The target was a HIT domain-containing protein from Pseudomonadota.

Target sequence: MFQLHHKLAEDTWPVLDLKLCKVLLMKNAHYPWLILVPMRENCRDLFDVPASEHALLWQEIRHVHEALKVFTNAEKMNVGALGNMVPQLHIHIIARHSGDAAWPAPVWGGPAKMYDEQGAETLIQQLKQVLKTEDKLDIPSNLA

Starting minibinder sequence: MSLTEEDYELIEQIKAVMDEIAETGDAKEVFGNYDIDKLLAFGEEMKENYEEFSDEDQQDLNMMFIAFEMIKSMAQ

This is the structural model for those sequences.
């Protein structure tokens, strides 16, 4: 049975489950920072995901990457996996902007900023809407 | 060390291979449209030289490496 690693659970809030991946929001208000965790047992790296599911994994990474980029109007996206303290396979997808807290450096190891609770809840509901689609990722146009 | 314009073109091809496989469901058909041996050789070269690139260039490679590893697995 799939179980989210406790350190990931502590550092994030759940957003939604896609077909393969659980999508999490990192508890750091400096960046719109999502984490994807394939809901498969005993996955430490990509090769632990069956090859027959790699296309689905790629599709979900691509979907979240593009949806987050559009939603945040990000200048650049950072994608990566840190092979370190948490052995469970997880993929970071982070929206970046020149002048953000760590720019131009990677976000790793920098100071965290707390979300206020209502701000986090609002963002999570917005993310659920922009990430929830069938097969094609049509982002609703919002007029400012 | 810096990524060249030609490097970015190959990076985009590697990502496009996986985009097309995800869309069609047929890896063998998609592989027929690309020089897979060249793309895999490029990915290995980038992986070997990764630490020599700037942080900014490394970020541009990271998404490609996800696709590269999947392609490599499917080509076996």
């Amino acid at each position: 049975m799939f179980q989210l690693h406790h350190k990931l659970a502590e550092d994030t809030w759940p957003v939604l489950d896609l077909k393969l991946c659980k999508v999490l929001l990192m508890k750091n208000a400096h960046y719109p920072w999502l984490i994807l965790v394939p809901m498969r047992e005993n996955c430490r790296d990509l090769f632990d995901v069956p090859a027959s599911e790699h296309a689905l994994l790629w599709q979900e990474i691509r979907h979240v990457h593009e949806a987050l980029k559009v939603f945040t109007n990000a200048e650049k996206m950072n994608v990566g996996a840190l092979g370190n303290m948490v052995p469970q396979l997880h993929i970071h997808i982070i929206a970046r902007h020149s002048g953000d807290a760590a720019w131009p450096a990677p976000v790793w190891g920098g100071p965290a900023k707390m979300y206020d609770e209502q701000g986090a809840e609002t963002l999570i509901q917005q993310l659920k809407q922009v990430l929830k689609t069938e097969d094609k990722l049509d982002i609703p146009s919002n007029l400012a | 060390m810096s990524l060249t314009e030609e490097d970015y073109e190959l990076i985009e091809q590697i990502k496009a291979v996986m985009d097309e496989i995800a869309e069609t469901g047929d890896a063998k058909e998609v592989f027929g449209n690309y020089d897979i041996d060249k793309l895999l050789a490029f990915g290995e070269e980038m992986k070997e030289n990764y630490e020599e690139f700037s942080d900014e260039d490394q970020q541009d490679l990271n998404m490609m490496f996800i696709a590269f590893e999947m392609i490599k697995s499917m080509a076996q």

All structures and binding effects described here were computed, not measured.

The first step was M70T, in the binder's helix 4, where methionine lay against the target's L46, H54, L57 and W58. The prediction was that this mutation greatly weakened binding, so the starting design remained the baseline, the best design so far. The variant could not be placed reliably on the target. Threonine is short, branched and partly polar, and it probably could not fill the space that the long, flexible methionine had reached.

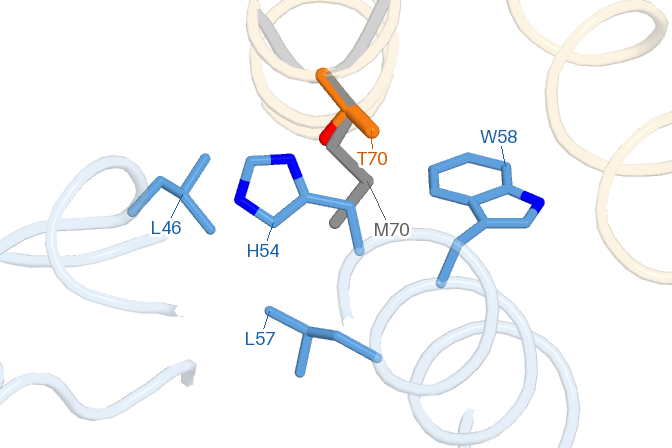
M70T laid onto the baseline's pose, with the old side chain gray, the new one orange, and the target's L46, H54, L57 and W58 blue. Dashes in these pictures mark polar contacts in a single prediction; some don't hold up in repeat predictions, and the text doesn't count them.

Next came E56I, also in helix 4, replacing a glutamate that only grazed the target's K76. Carrying E56I, the binder was predicted to bind better, and this became the baseline. The isoleucine rested on the target's W103 and P104, and binder Q59 gained a hydrogen bond to the P104 backbone, although binder N62 lost one to the backbone of target V79. A nonpolar side chain against two rings was likely worth more than a charge that scarcely reached its partner.

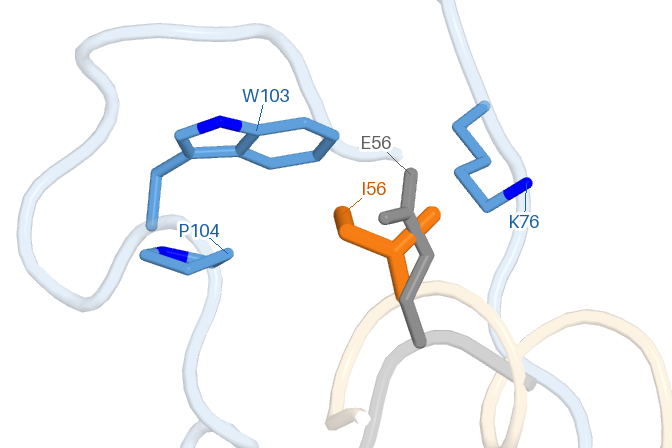
E56I beside the target's K76, W103 and P104.

Q59N shortened a helix 4 glutamine that hydrogen-bonded to both the target's N78 and its P104 backbone. In this variant, predicted recognition of the target was far poorer than in the baseline, and the mutation was dropped. Asparagine still touched N78 but made neither bond, and binder I56 came away from the target's W103 and P104. Since both side chains end in an amide, the likely problem was reach.

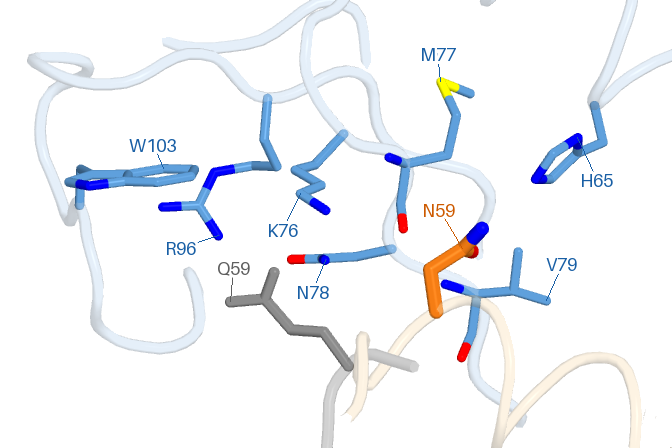
Q59N among target residues including K76, N78, V79 and W103.

M74L changed a methionine near the end of helix 4 that leaned on the target's H54. With leucine in place, the binder was expected to hold the target about as before, and the baseline kept its methionine. Leucine touched the target's A51 instead, apparently trading one modest contact for another of similar value.

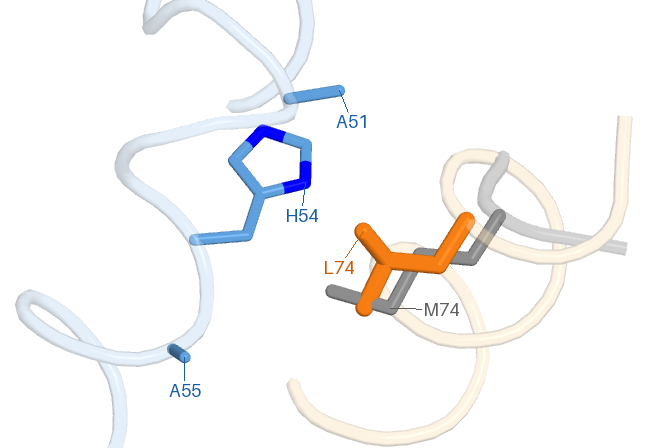
M74L with the target's A51, H54 and A55.

The following step paired N62W with A67W in helix 4. The asparagine had brushed the target's V79, and the alanine had sat against its W58. In the double variant, the modelled interaction was greatly weakened, and neither mutation was kept. No dependable bound arrangement emerged. Two large indole rings may have crowded a closely fitting helix face, though their separate effects were unknown.

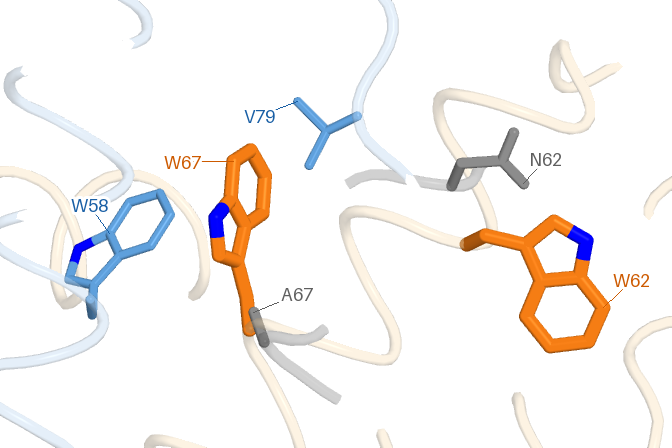
N62W and A67W with the target's W58 and V79.

M18W altered helix 1, where methionine also lay against the target's W58. The computed verdict was a severely impaired binder, so the baseline stood. The variant had no well-defined position on the target. Both residues are hydrophobic, which suggested a problem of shape: a rigid tryptophan probably could not settle beside W58 as methionine had.

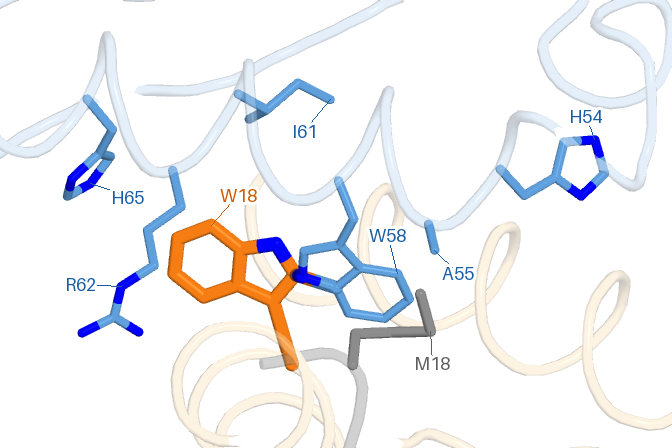
M18W near target residues including H54, A55, W58 and R62.

Back in helix 4, M63Y replaced a methionine that touched the target's W58, H65 and V79. The expectation was that M63Y strengthened binding, and it joined E56I in the baseline. Tyrosine kept those partners, and its backbone formed a hydrogen bond with the backbone of V79. In helix 1, binder A22 gained packing and a backbone hydrogen bond with the target's Q59. The ring may have seated the binder better across the target's helix and neighboring strand.

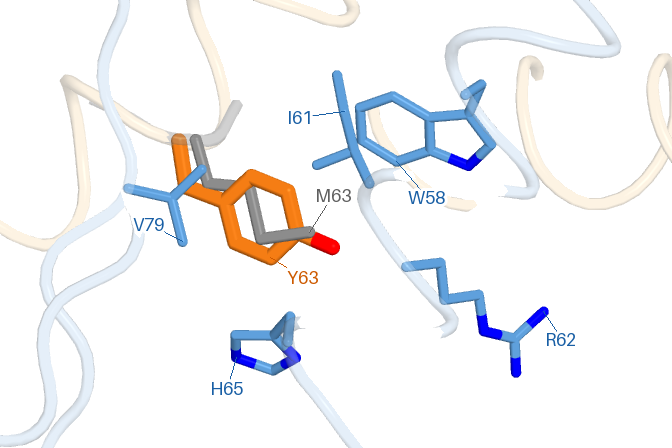
M63Y with the target's W58, I61, R62, H65 and V79.

D26N and M74L were then tried together. Binder D26, in a loop, had no persistent contact with the target, while M74 rested on the target's H54. Carrying both, the binder was predicted to bind much like the baseline, which stayed as it was. The new asparagine and leucine only skimmed the target's L143 and A51, respectively, and binder A22 lost its hydrogen bond. These peripheral changes seemed to add up to little.

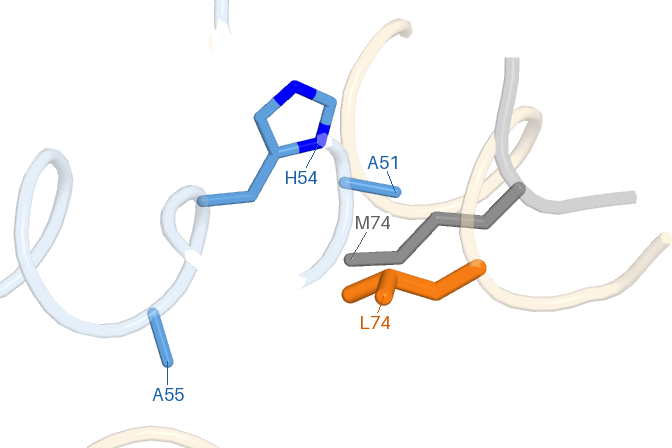
The M74L mutation of this pair, with the target's A51, H54 and A55.

The next step made D26N alone, removing the charge from that same loop aspartate, which had no steady target partner. Predicted recognition was far poorer than in the baseline, and the mutation was discarded. The variant could not be positioned with confidence. The contacts did not explain this, nor why the mutation had been tolerated alongside M74L.

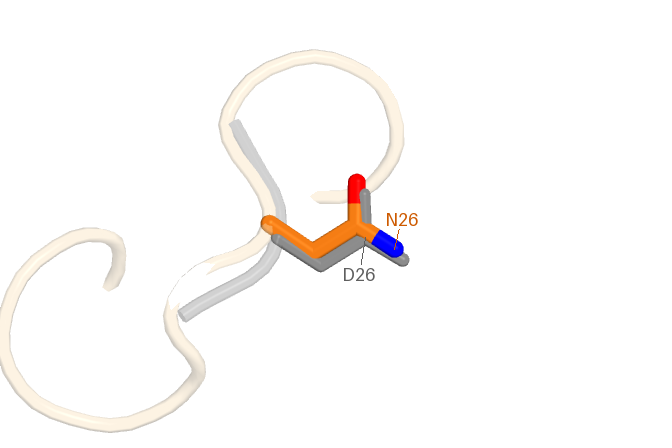
D26N laid onto the baseline's pose, with no target residue near enough to draw.

D55F was combined with Q59N in helix 4. The aspartate had lain against the target's loop residues A105 and P106, and the glutamine had touched its K76 and hydrogen-bonded to N78 and the P104 backbone. Once both mutations were made, the binder was expected to hold the target much more loosely, and both were set aside. No reliable complex was obtained. Q59N had already been damaging alone and may have been enough here, leaving the effect of phenylalanine unknown.

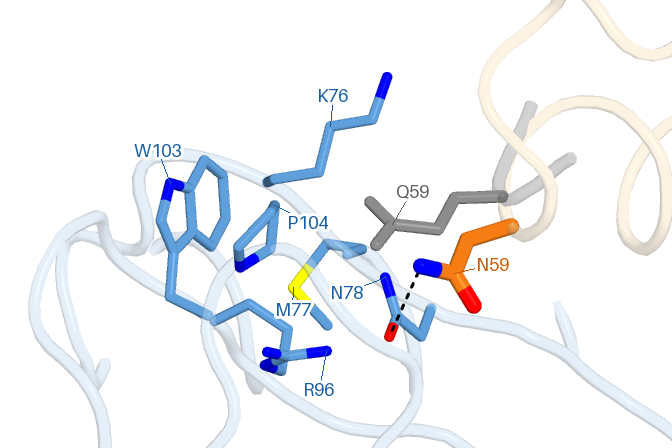
The Q59N mutation of this pair, with target residues including K76, N78, W103 and P104.

Another step joined A22G in helix 1 with Y50H in helix 3. The alanine had packed against the target's Q59 and bonded to it through the backbone, while the tyrosine just reached the target's L82. The modelled interaction was sharply weakened, and the baseline was retained. How this variant would sit remained uncertain. Glycine may have loosened helix 1, or histidine may have disturbed the binder's own packing, but neither was tested alone.

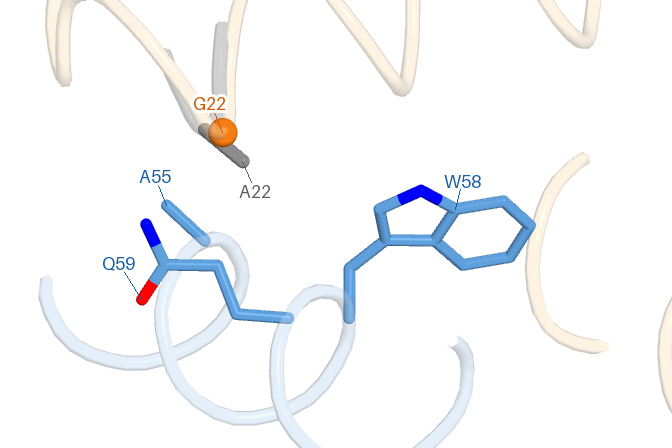
A22G laid onto the baseline's pose, with the target's A55, W58 and Q59.

D55P and M74L changed opposite ends of helix 4, where the aspartate touched the target's A105 and P106 and the methionine its H54. The computed verdict was an improved binder, and both mutations entered the baseline. P55 lay against the target's P106, and L74 against its A51. Binder Y63 gained a hydrogen bond to target H65, and binder Q59 and I66 reached target P106 and A81, respectively. The hydrogen bonds from binder A22 to target Q59 and from binder Q59 to target N78 were lost.

Proline often suits the start of a helix and may have steadied this one against the target's loop. The earlier neutral result for M74L fitted that reading, but D55P was never tried alone, so the gain belonged to the pair.

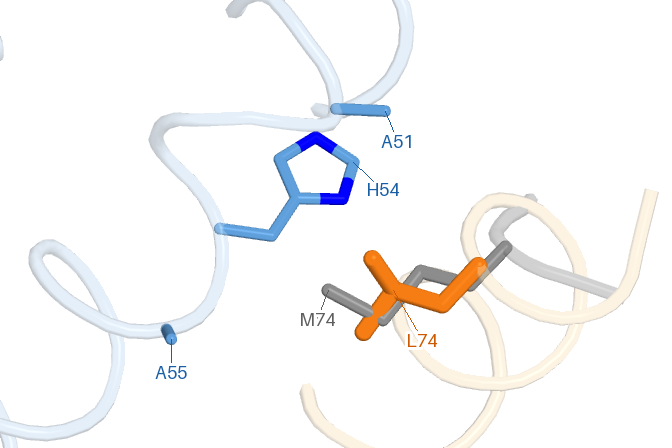
M74L, made here alongside D55P, with the target's A51, H54 and A55.

D60N and N62L followed, both in helix 4. The aspartate had formed a salt bridge with the target's K76, and the asparagine had lightly touched its V79, G80 and L82. The prediction was that the pair weakened binding, and it was not kept. N60 made a hydrogen bond to K76, L62 only brushed V79 and G80, and binder Y63 lost its bond to target H65. Giving up the charge pairing was a plausible cost, though the leucine could also have contributed.

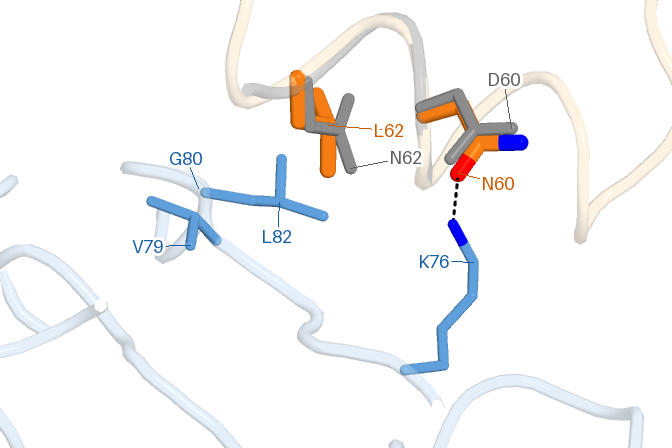
D60N and N62L with the target's K76, V79, G80 and L82.

N62Y changed only that asparagine, with its glancing contacts to the target's V79, G80 and L82. Carrying N62Y, the binder was predicted to bind far worse than the baseline, so asparagine stayed. Tyrosine packed more fully against V79 and G80, but binder Y63 lost its hydrogen bonds to target H65 and V79, and binder I66 left G80. The added bulk probably displaced its neighbors, consistent with the poorer predictions for every variant that enlarged position 62.

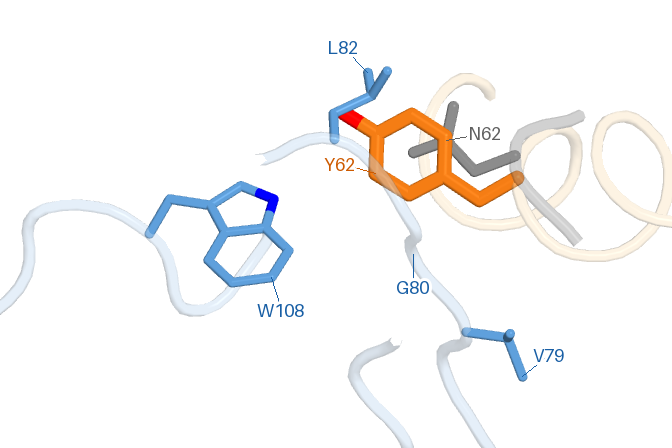
N62Y with the target's V79, G80, L82 and W108.

P55A and Y63Q came next in helix 4. The proline had rested on the target's P106, and the tyrosine had spanned its W58, H65 and V79, hydrogen-bonding to the latter two. Predicted recognition was far poorer than in the baseline, and neither mutation was carried forward. Alanine only grazed the target's P104 and A105. Glutamine kept the packing and backbone bond with V79 but lost W58 and H65. That bond was apparently insufficient when side-chain packing thinned at both sites.

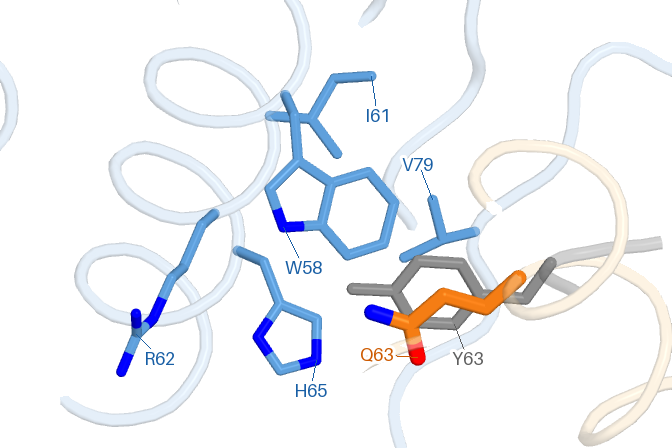
The Y63Q mutation of this pair, with the target's W58, I61, R62, H65 and V79.

A22P replaced the helix 1 alanine that sat against the target's Q59. Once proline was introduced, the binder was expected to hold the target far more loosely, and the baseline was unchanged. The binder shifted, leaving P22 in faint contact with the target's A55 and Q59. Binder P55 and Q59 both left target P106, and Y63 lost its bond to target H65. Proline lacks the backbone hydrogen needed within a helix, so a local distortion may have spread across the interface.

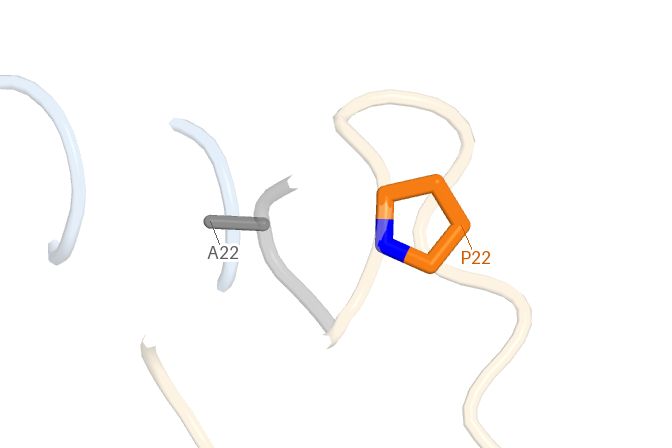
A22P with the old binder laid onto the new pose, and no target residue near enough to draw.

Y63M was paired with S73I in helix 4. The tyrosine had engaged the target's W58, H65 and V79, while the serine skimmed its F47, A51 and H54. The modelled interaction was weakened, and the pair was dropped. Methionine kept the tyrosine's packing partners and added target R62, but made neither of its hydrogen bonds. Isoleucine settled against F47 and H54, while binder P55 and Q59 lost target P106. Undoing the earlier M63Y gain was the likely cost, although S73I was never assessed separately.

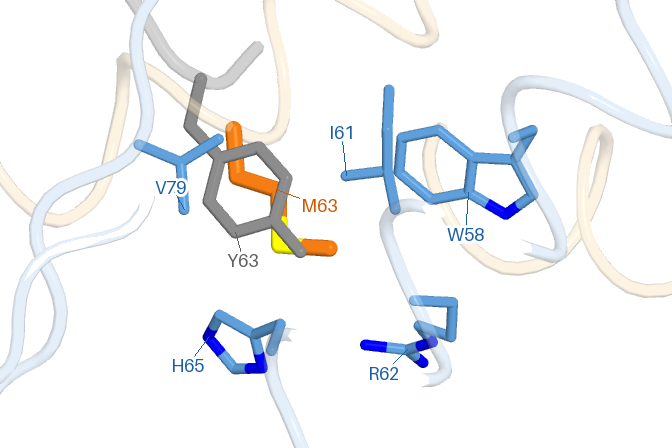
The Y63M mutation of this pair, with the target's W58, I61, R62, H65 and V79.

The best design overall carried D55P, E56I, M63Y and M74L. It was predicted to bind far better than the starting design, and its interface was modelled with confidence.

Final sequence: MSLTEEDYELIEQIKAVMDEIAETGDAKEVFGNYDIDKLLAFGEEMKENYEEFSPIDQQDLNYMFIAFEMIKSLAQ

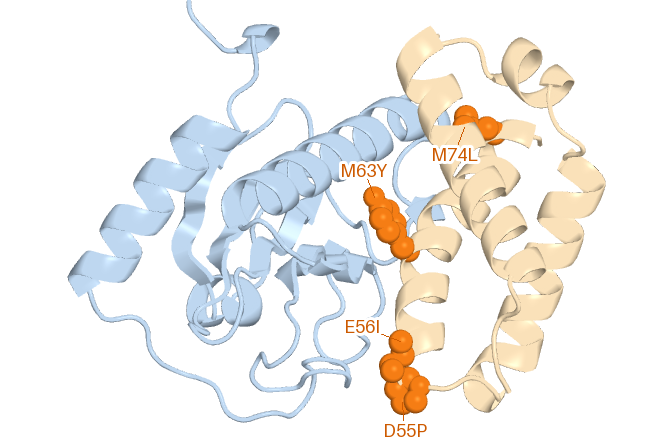
The whole final complex, with the target pale blue, the binder pale orange, and the side chains changed by D55P, E56I, M63Y and M74L as orange spheres.

Taken together, the predictions favored a binder that surrounded the target's W58 with closely fitting side chains: K15, M18 and D19 from helix 1, and Y63, I66, A67 and M70 from helix 4. Flexible methionine was preferred to tryptophan at binder position 18 and to threonine at 70. Position 63 favored tyrosine, which linked the target's W58 and H65 to the strand at V79. Around this core, the acidic binder residues D19 and D60 paired with the target's R62 and K76.

Against the target's P104 and P106 loop, the predictions favored nonpolar isoleucine at binder position 56, the full reach of glutamine at 59, and proline at 55 when accompanied by leucine at the distant position 74. They argued against bulk at 62, proline in place of alanine at 22 and, for unclear reasons, D26N alone. Tryptophan at 67, glycine at 22 and loss of the charge at 60 also looked unfavorable, though only in paired mutations. Extra packing at one position brought no predicted benefit when the hydrogen bonds of binder Y63 were lost along with it.